Researcher: One asparagine on a target helix takes hydrogen bonds from several residues of the starting binder. The target is a DUF4404 domain-containing protein from Rhodobacterales, possibly just one domain of it, and the binder is a nanobody.

Target: MTDQQKRISELTARINAAEPGTRHGLQPELERLIHELEAASAPVPPELRDLNETLLGEAIEAQFDNMPV

Starting nanobody: QVQLQESGGGLVQPGGSLRLSCAASGRTFSTFVMGWFRQAPGKGREFVASIRTRDGSTDYTDSVKGRFTISRDNAKNTMYLQMNNLKPEDTATYYCARGGPVIFDFTEENFQHWGQGTQVTVSS

A model of the two together, with the target as the first chain:
């Protein structure tokens, strides 16, 4: 397993293990990893892009769910 | 929180068939790798089959290729393992598991959520 594969596996395992209501806090790390892969001209698995979009949506939903009455 | 529940195990004669189901509870994401592992008495847990829920791509351990088929129904949050032409060597406790969206090696450490297991016994 390459160093990049290890980084992908570790971050996605952390996201998978995190609670759904709070895992969006890992979105900035995922986006940084995607940008680093792109900068290195490494392939970006489409599953990472899909996950990043999902986490962005969850972050937006968390703002609405936490709005004060 | 993801909870996984296997069903469909049982006792079957050699050459028979069984269909296992794994129902997942909690929030569902279309980009998971789901898998089946099995553990025979006195042995470690070994990989059987996996499916990426995003595109349905599958992988199988060599001993089950052509006999077992993994599938999923994302709308029902359920994964299936169709096991045909069963052999005594297939006797084990079968576990469903969920890993992240990208898995490069199908080892137990890359799957974070596990079911309780269902027994499959193939005996004359």
């Amino acid at each position: 397993m390459t160093d990049q594969q290890k980084r992908i596996s570790e971050l996605t395992a952390r996201i998978n293990a995190a609670e759904p209501g709070t895992r969006h806090g890992l979105q900035p790390e995922l986006e940084r990893l995607i940008h680093e892969l792109e900068a290195a001209s490494a392939p970006v698995p489409p599953e990472l892009r899909d996950l990043n979009e999902t986490l962005l949506g969850e972050a937006i939903e968390a703002q609405f769910d936490n709005m004060p009455v | 929180q993801v909870q996984l529940q296997e069903s469909g195990g049982g006792l079957v004669q050699p050459g028979g068939s069984l269909r296992l189901s794994c129902a997942a509870s909690g929030r569902t994401f279309s980009t998971f790798v789901m898998g089946w592992f099995r553990q025979a008495p006195g042995k470690g847990r070994e990989f059987v089959a996996s499916i990426r829920t995003r595109d349905g791509s599958t992988d199988y351990t060599d001993s089950v290729k052509g006999r077992f088929t993994i599938s999923r129904d994302n709308a029902k949050n359920t994964m299936y393992l169709q096991m045909n032409n069963l052999k005594p060597e297939d006797t084990a406790t079968y576990y469903c598991a969920r890993g992240g969206p990208v898995i490069f090696d199908f080892t137990e450490e890359n799957f974070q959520h596990w079911g309780q297991g269902t027994q499959v016994t193939v005996s004359s």

How do they meet?

Modeller: That asparagine is target Asn16, held by Arg98, Gly99, Gln112 and His113 of the binder's CDR3 loop. CDR3 also covers a largely nonpolar patch around target Ile8, Leu48 and Leu51. CDR2 faces the target's acidic Glu47 and Asp50, and CDR1 reaches its Pro20. Numbering is sequential along each chain, not by an antibody scheme. All structures and effects here are computed by comparing predicted interfaces, not measured.

Researcher: Take Arg27Lys + Val102Ile + Phe104Ile. Binder Arg27 rests on target Pro20, Val102 on Ile8, Pro45, Glu47 and Leu48, and Phe104 on Gln5 and Ile8. Is that enhancing, neutral or detrimental?

Modeller: Strongly detrimental to predicted affinity. The binder cannot be placed reliably. The patch may be sensitive to shape as well as greasiness, but the three mutations cannot be separated.

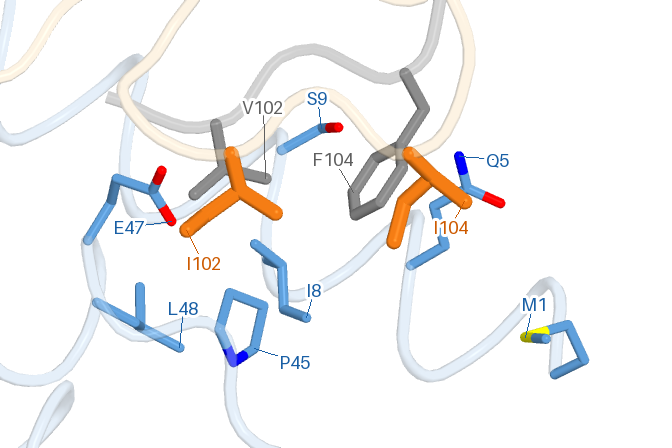
Val102Ile + Phe104Ile near target Ile8, Pro45 and Leu48, with old side chains gray, new ones orange and target residues blue. Each close-up shows one of several predicted models, with close polar atoms joined by dashes; the discussion ignores those that don't recur across predictions.

Researcher: What is the net effect of Val33Ala + Gly100Pro + Phe104Tyr? Val33 has no stable contact, Gly100 grazes target Thr12 and Asn16, and Phe104 lies on Gln5 and Ile8.

Modeller: A predicted loss in binding, with an uncertain pose. Proline could restrict a backbone that needs glycine's freedom, though no mutation is isolated.

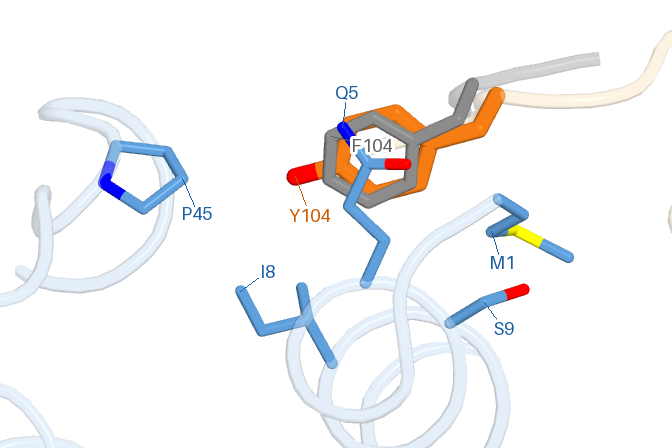
Phe104Tyr beside target Gln5 and Ile8.

Researcher: Does Phe104Asn alone, replacing that ring on target Gln5 and Ile8, make a weaker binder?

Modeller: Yes, far weaker in the prediction, and no dependable pose emerges. A small polar amide probably cannot cover Ile8 as a broad hydrophobic ring does.

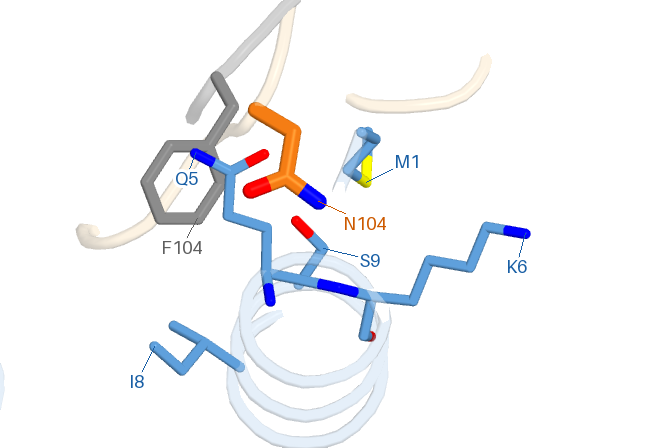
Phe104Asn, overlaid on the earlier pose, near target Gln5 and Ile8.

Researcher: Binder Arg98 hydrogen-bonds to target Asn16. Does binding get worse or better with Arg98Ser?

Modeller: Worse, most likely, and the modelled placement becomes doubtful. Serine may be too short to reach Asn16 or to support the base of CDR3.

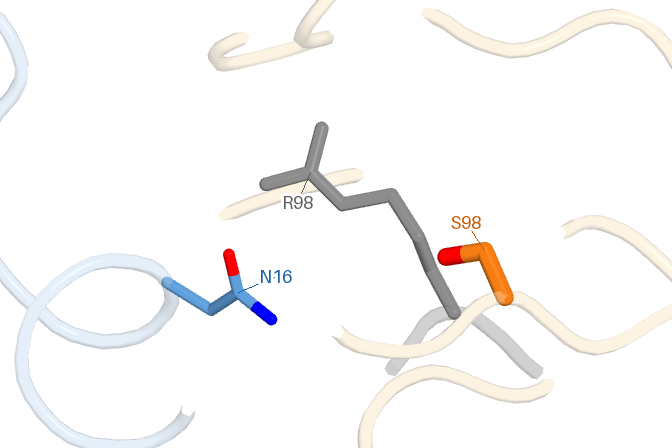
Arg98Ser beside target Asn16.

Researcher: Thr31, in CDR1, just brushes target Glu47 and Asp50. How would you classify Thr31Asp?

Modeller: As detrimental to computed binding. There is no trustworthy pose, but a carboxylate beside two target carboxylates would plausibly be repelled.

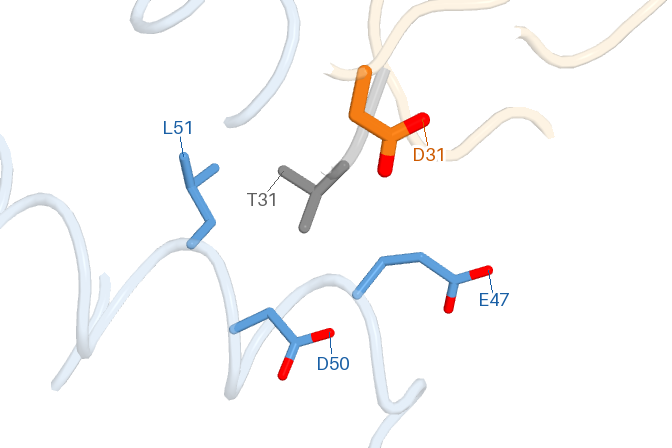
Thr31Asp near target Glu47, Asp50 and Leu51.

Researcher: Its neighbour Phe32 only skims target Asn16. What does Phe32Asp do overall?

Modeller: It brings a predicted net loss and leaves the pose unresolved. So light a contact explains little; perhaps the new charge unsettles the binder's loops.

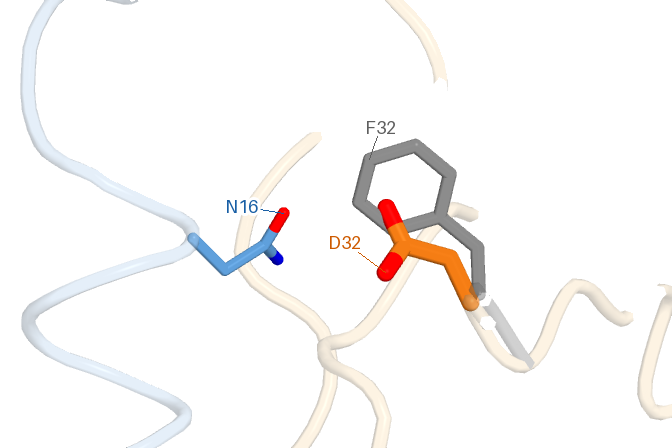
Phe32Asp, overlaid on the earlier pose, near target Asn16.

Researcher: Binder His113 hydrogen-bonds to the backbone of target Asn16. Does His113Val weaken binding?

Modeller: No, predicted binding is about the same. Valine makes no lasting target contact, so that bond seems dispensable in this design. The starting nanobody remains the current lead.

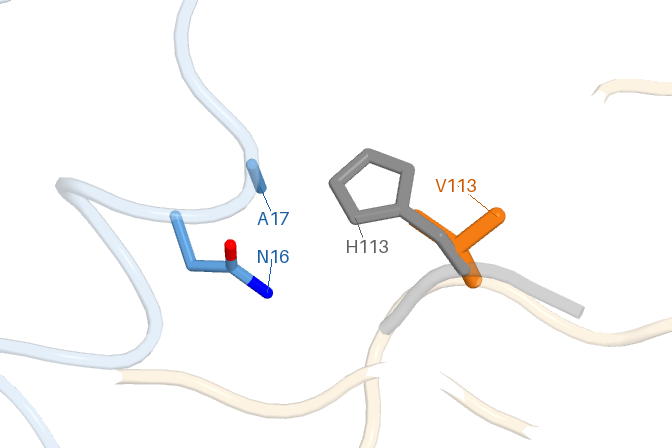
His113Val beside target Asn16 and Ala17.

Researcher: Is Arg27Asn + Phe29Thr + Gly99Asp worse or better? Arg27 lies against target Pro20, Phe29 has no regular contact, and Gly99 bonds to Asn16 through its backbone.

Modeller: Much worse, the model suggests, with no credible pose. Shortening residue 27 could uncover Pro20, and aspartate could crowd Asn16, but either is conjecture.

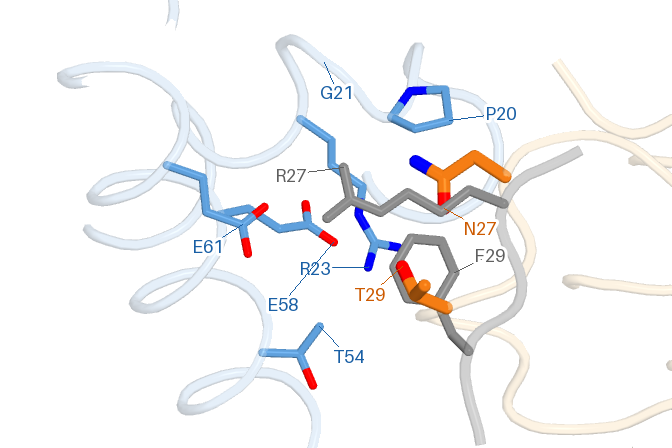
Arg27Asn + Phe29Thr, overlaid on the earlier pose, near target Pro20, Arg23 and Thr54.

Researcher: Classify Thr28Ser + Met34Glu + Thr53Ser + Phe104Pro. Of these, only Phe104 consistently touches the target, at Gln5 and Ile8.

Modeller: Severely detrimental in the prediction, and the binder finds no settled position. Proline removes the aromatic ring, while glutamate puts charge where nanobodies usually bury a residue. Either could contribute.

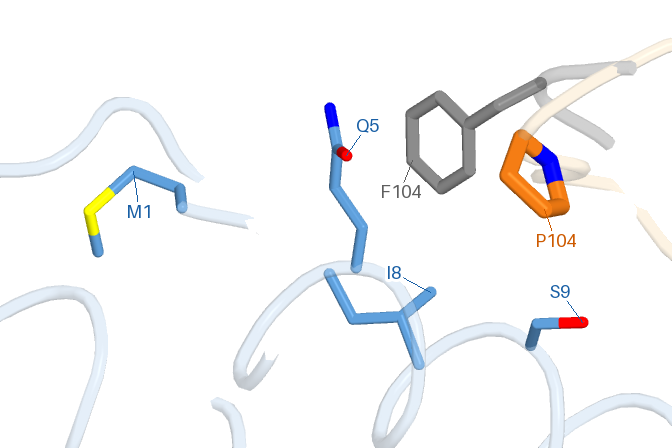
Phe104Pro beside target Gln5 and Ile8.

Researcher: Arg52, in CDR2, lies against target Glu47 and forms a salt bridge with it. What is the net effect of Arg52Tyr?

Modeller: A loss in modelled binding, without a reliable pose. Tyrosine cannot supply the positive charge, and its rigid ring may fit poorly here.

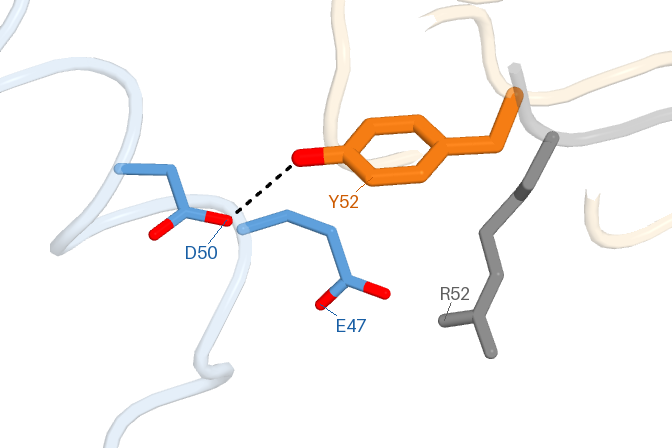
Arg52Tyr near target Glu47 and Asp50.

Researcher: Does Phe29Pro + Gly99Asp + Pro101Val + Gln112Ala give a weaker binder? Phe29 has no stable contact, Gly99 and Gln112 bond to target Asn16, Gln112 also touches Ala13, and Pro101 covers Thr12 and Leu51.

Modeller: Yes, it is predicted to be weaker, and its placement is unclear. Altering two partners of Asn16 together might be costly, though four mutations share the result.

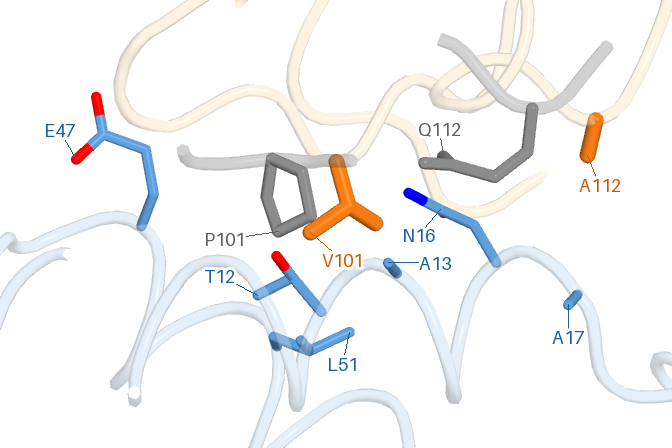
Pro101Val + Gln112Ala near target Thr12, Ala13, Asn16 and Leu51.

Researcher: Worse or better with Thr28Leu + Arg98Met + Phe104Tyr? Thr28 makes no steady contact, Arg98 bonds to target Asn16, and Phe104 sits on Gln5 and Ile8.

Modeller: Better, by prediction, so it becomes the current lead. Tyr104 keeps the ring's contacts, Met98 only grazes Asn16, and Leu28 stays clear. Binder Phe29 now reaches target Ile15 and Leu51, while Arg27 comes near the like-charged Arg23. Arg52 loses its salt bridge, Pro101 leaves Thr12 and Val102 leaves Pro45. The gain may reflect this broader resettling, and no single mutation can claim it. Since methionine is tolerated at 98, serine's earlier trouble may have been its size.

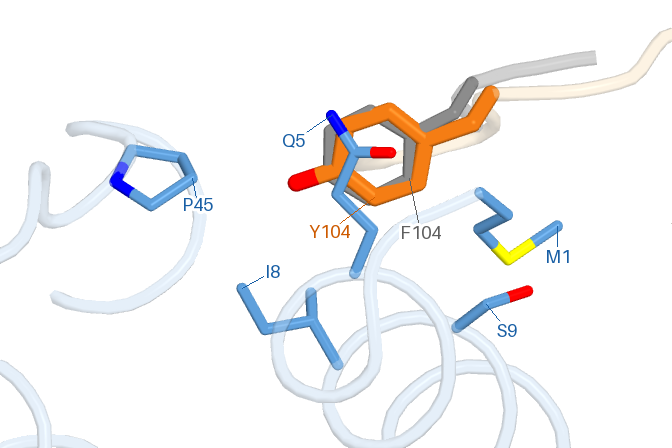
Phe104Tyr near target Met1, Gln5 and Ile8.

Researcher: In the current lead, His113 still bonds to the backbone of target Asn16. Is His113Ser enhancing, neutral or detrimental?

Modeller: Sharply detrimental to predicted affinity, with no convincing pose. Valine gave up the same bond harmlessly, so the bond alone is no explanation. Serine may support the loop less well, or this lead may depend more on histidine.

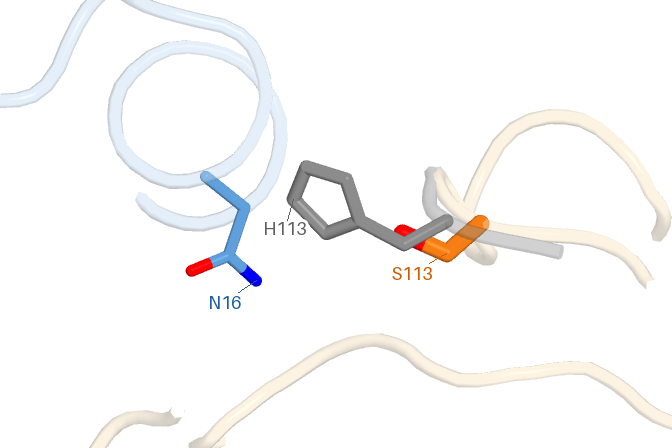
His113Ser beside target Asn16.

Researcher: What is the net effect of Thr31Leu, where threonine lightly touches target Glu47 and Asp50?

Modeller: A gain in predicted binding, and it is carried forward. Leu31 packs against both residues, and binder Ser30 gains a hydrogen bond to Asp50. Leucine probably fills space along their carbon atoms without the repulsion aspartate would bring.

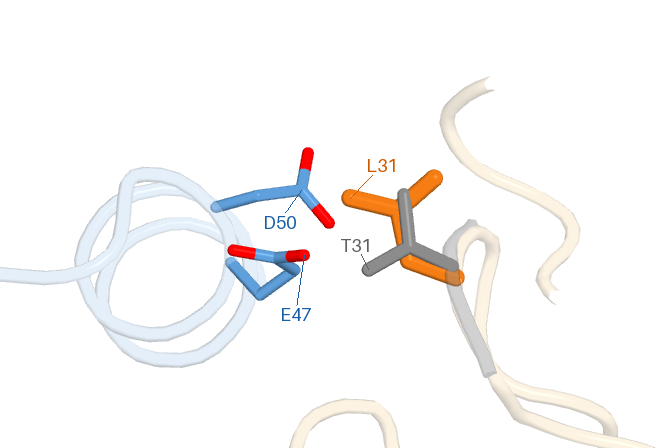
Thr31Leu beside target Glu47 and Asp50.

Researcher: Binder Pro101 now rests on target Glu47. Does Pro101Val weaken the current lead?

Modeller: Yes, the predicted weakening is large. Yet Val101 touches Thr12, Glu47 and Leu51, binder Arg27 gains bonds to Asn16, and Arg54 gains a salt bridge to Asp50. Meanwhile Arg27 leaves target Pro20, and Phe29 leaves Ile15 and Arg23. Those CDR1 losses may matter, but the contacts do not clearly explain the drop.

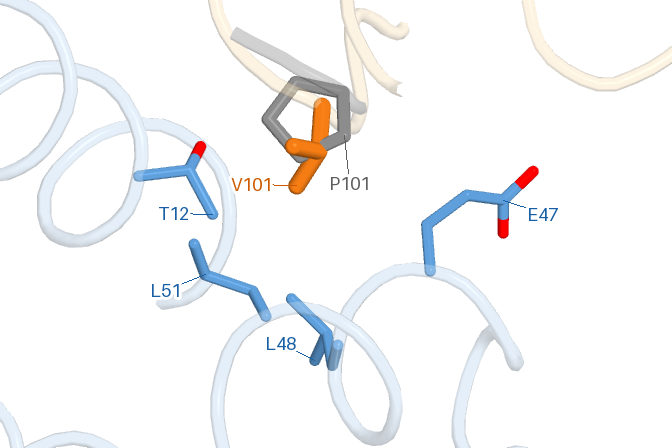
Pro101Val among target Thr12, Glu47, Leu48 and Leu51.

Researcher: Is Arg27Leu + Gly99Ser + Pro101Trp + Asn110Thr worse or better? Arg27 and Pro101 lie on target Pro20 and Glu47 respectively, Gly99 brushes Asn16, and Asn110 brushes Ser9.

Modeller: Most likely far worse, with no well-defined modelled complex. Tryptophan may be too bulky between the target's helices, though it is not tried alone.

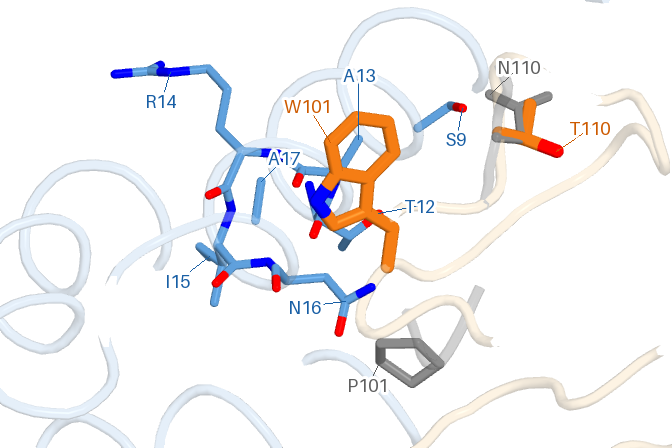
Pro101Trp + Asn110Thr, overlaid on the earlier pose, near target Ser9, Thr12 and Asn16.

Researcher: How would you classify Leu28Ser + Phe32Ala + Arg52Lys + Pro101Val? In the current lead, the first three have no stable contact, and Pro101 meets target Glu47.

Modeller: Enhancing, in the prediction, and all four are carried forward. Lys52 forms a salt bridge with Glu47, while Ser28 and Ala32 stay off the target. Val101 again covers Thr12, Glu47 and Leu51, and the bonds from Arg27 to Asn16 and from Arg54 to Asp50 appear again. Phe29 leaves Ile15, Arg23 and Leu51, but Arg27 keeps Pro20. Valine alone scored poorly on the same lead, so its value appears to depend on its companions, perhaps the lysine or the room left by alanine.

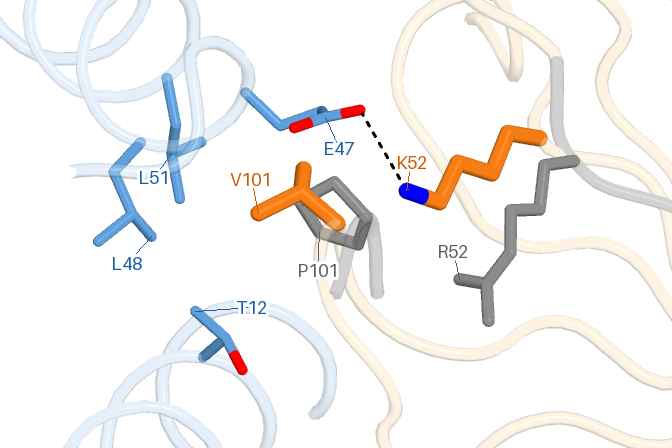
Pro101Val + Arg52Lys near target Thr12, Glu47 and Leu51.

Researcher: What is the net effect of Leu31Phe + Lys52Arg + Arg54Gly + Tyr104Leu? Leu31 touches target Asp50, and Lys52 pairs with Glu47. Arg54 lies along Pro46, Glu47 and Asp50, pairing with the last, and Tyr104 covers Met1, Gln5 and Ile8.

Modeller: A heavy loss in computed binding, and the pose is uncertain. Removing both the Arg54 salt bridge and the ring at 104 is a plausible cause, though the shares are unknown.

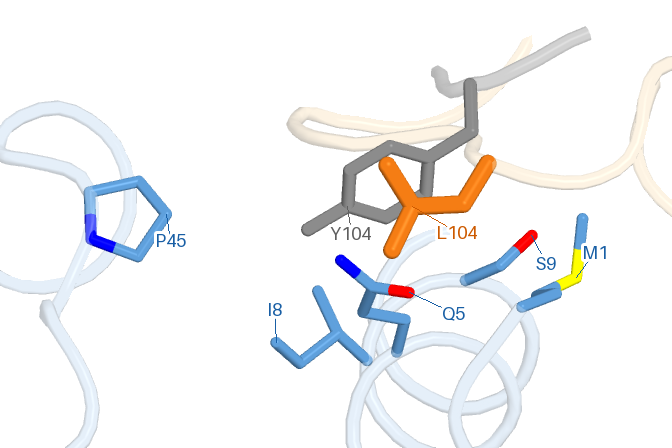
Tyr104Leu near target Met1, Gln5 and Ile8.

Researcher: Does Arg27Val + Leu31Ser + Arg54Lys + Asp55Tyr make a weaker binder? Arg27 bonds to target Asn16 and rests on Pro20 near Arg23. Leu31 and Arg54 meet Asp50, and Asp55 sits near the like-charged Glu47.

Modeller: Yes, much weaker as modelled, with no secure placement. Any relief of charge repulsion is probably outweighed by lost bonding and packing at positions such as 27 and 31.

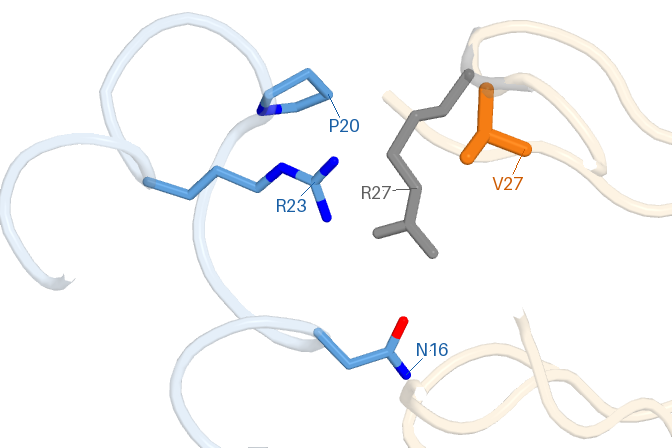
Arg27Val, overlaid on the earlier pose, near target Asn16, Pro20 and Arg23.

Researcher: Which design is best overall?

Modeller: The one carrying Thr28Ser + Thr31Leu + Phe32Ala + Arg52Lys + Arg98Met + Pro101Val + Phe104Tyr relative to the start. Its interface is modelled confidently, and its predicted binding is far better than the starting nanobody's.

Final nanobody: QVQLQESGGGLVQPGGSLRLSCAASGRSFSLAVMGWFRQAPGKGREFVASIKTRDGSTDYTDSVKGRFTISRDNAKNTMYLQMNNLKPEDTATYYCAMGGVVIYDFTEENFQHWGQGTQVTVSS

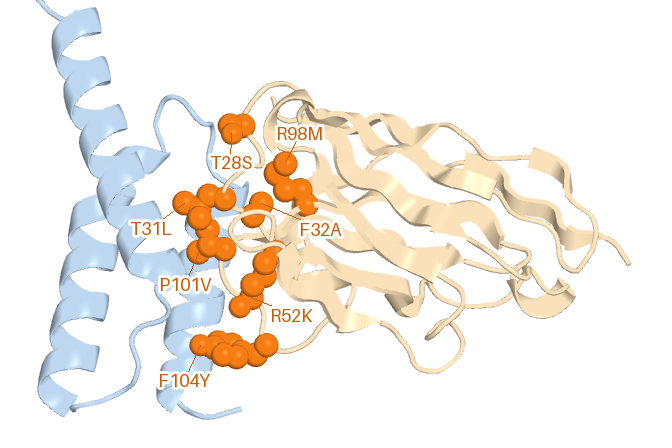
The whole final complex, target pale blue and binder pale orange, with side chains that differ from the start as orange spheres.

Researcher: What does this target want from a binder?

Modeller: The predictions favor an aromatic ring at binder position 104, over target Gln5 and Ile8, and compact nonpolar residues at 101 and 102 for the patch around Thr12, Leu48 and Leu51. Valine at 101 is favored only with accompanying mutations. Target Glu47 and Asp50 suit positive partners, Lys52 and Arg54, with leucine at 31 packing alongside. Target Asn16 is held by hydrogen bonds from Arg27, Gln112, His113 and the backbone of Met98, with Arg27 also covering Pro20.

They disfavor aspartate at 31 or 32, tyrosine at 52, serine at 98 or 113, and asparagine at 104. Every design that replaces Arg27 or puts a nonaromatic residue at 104 is also predicted to bind much less well, although nearly all of those carry other mutations too.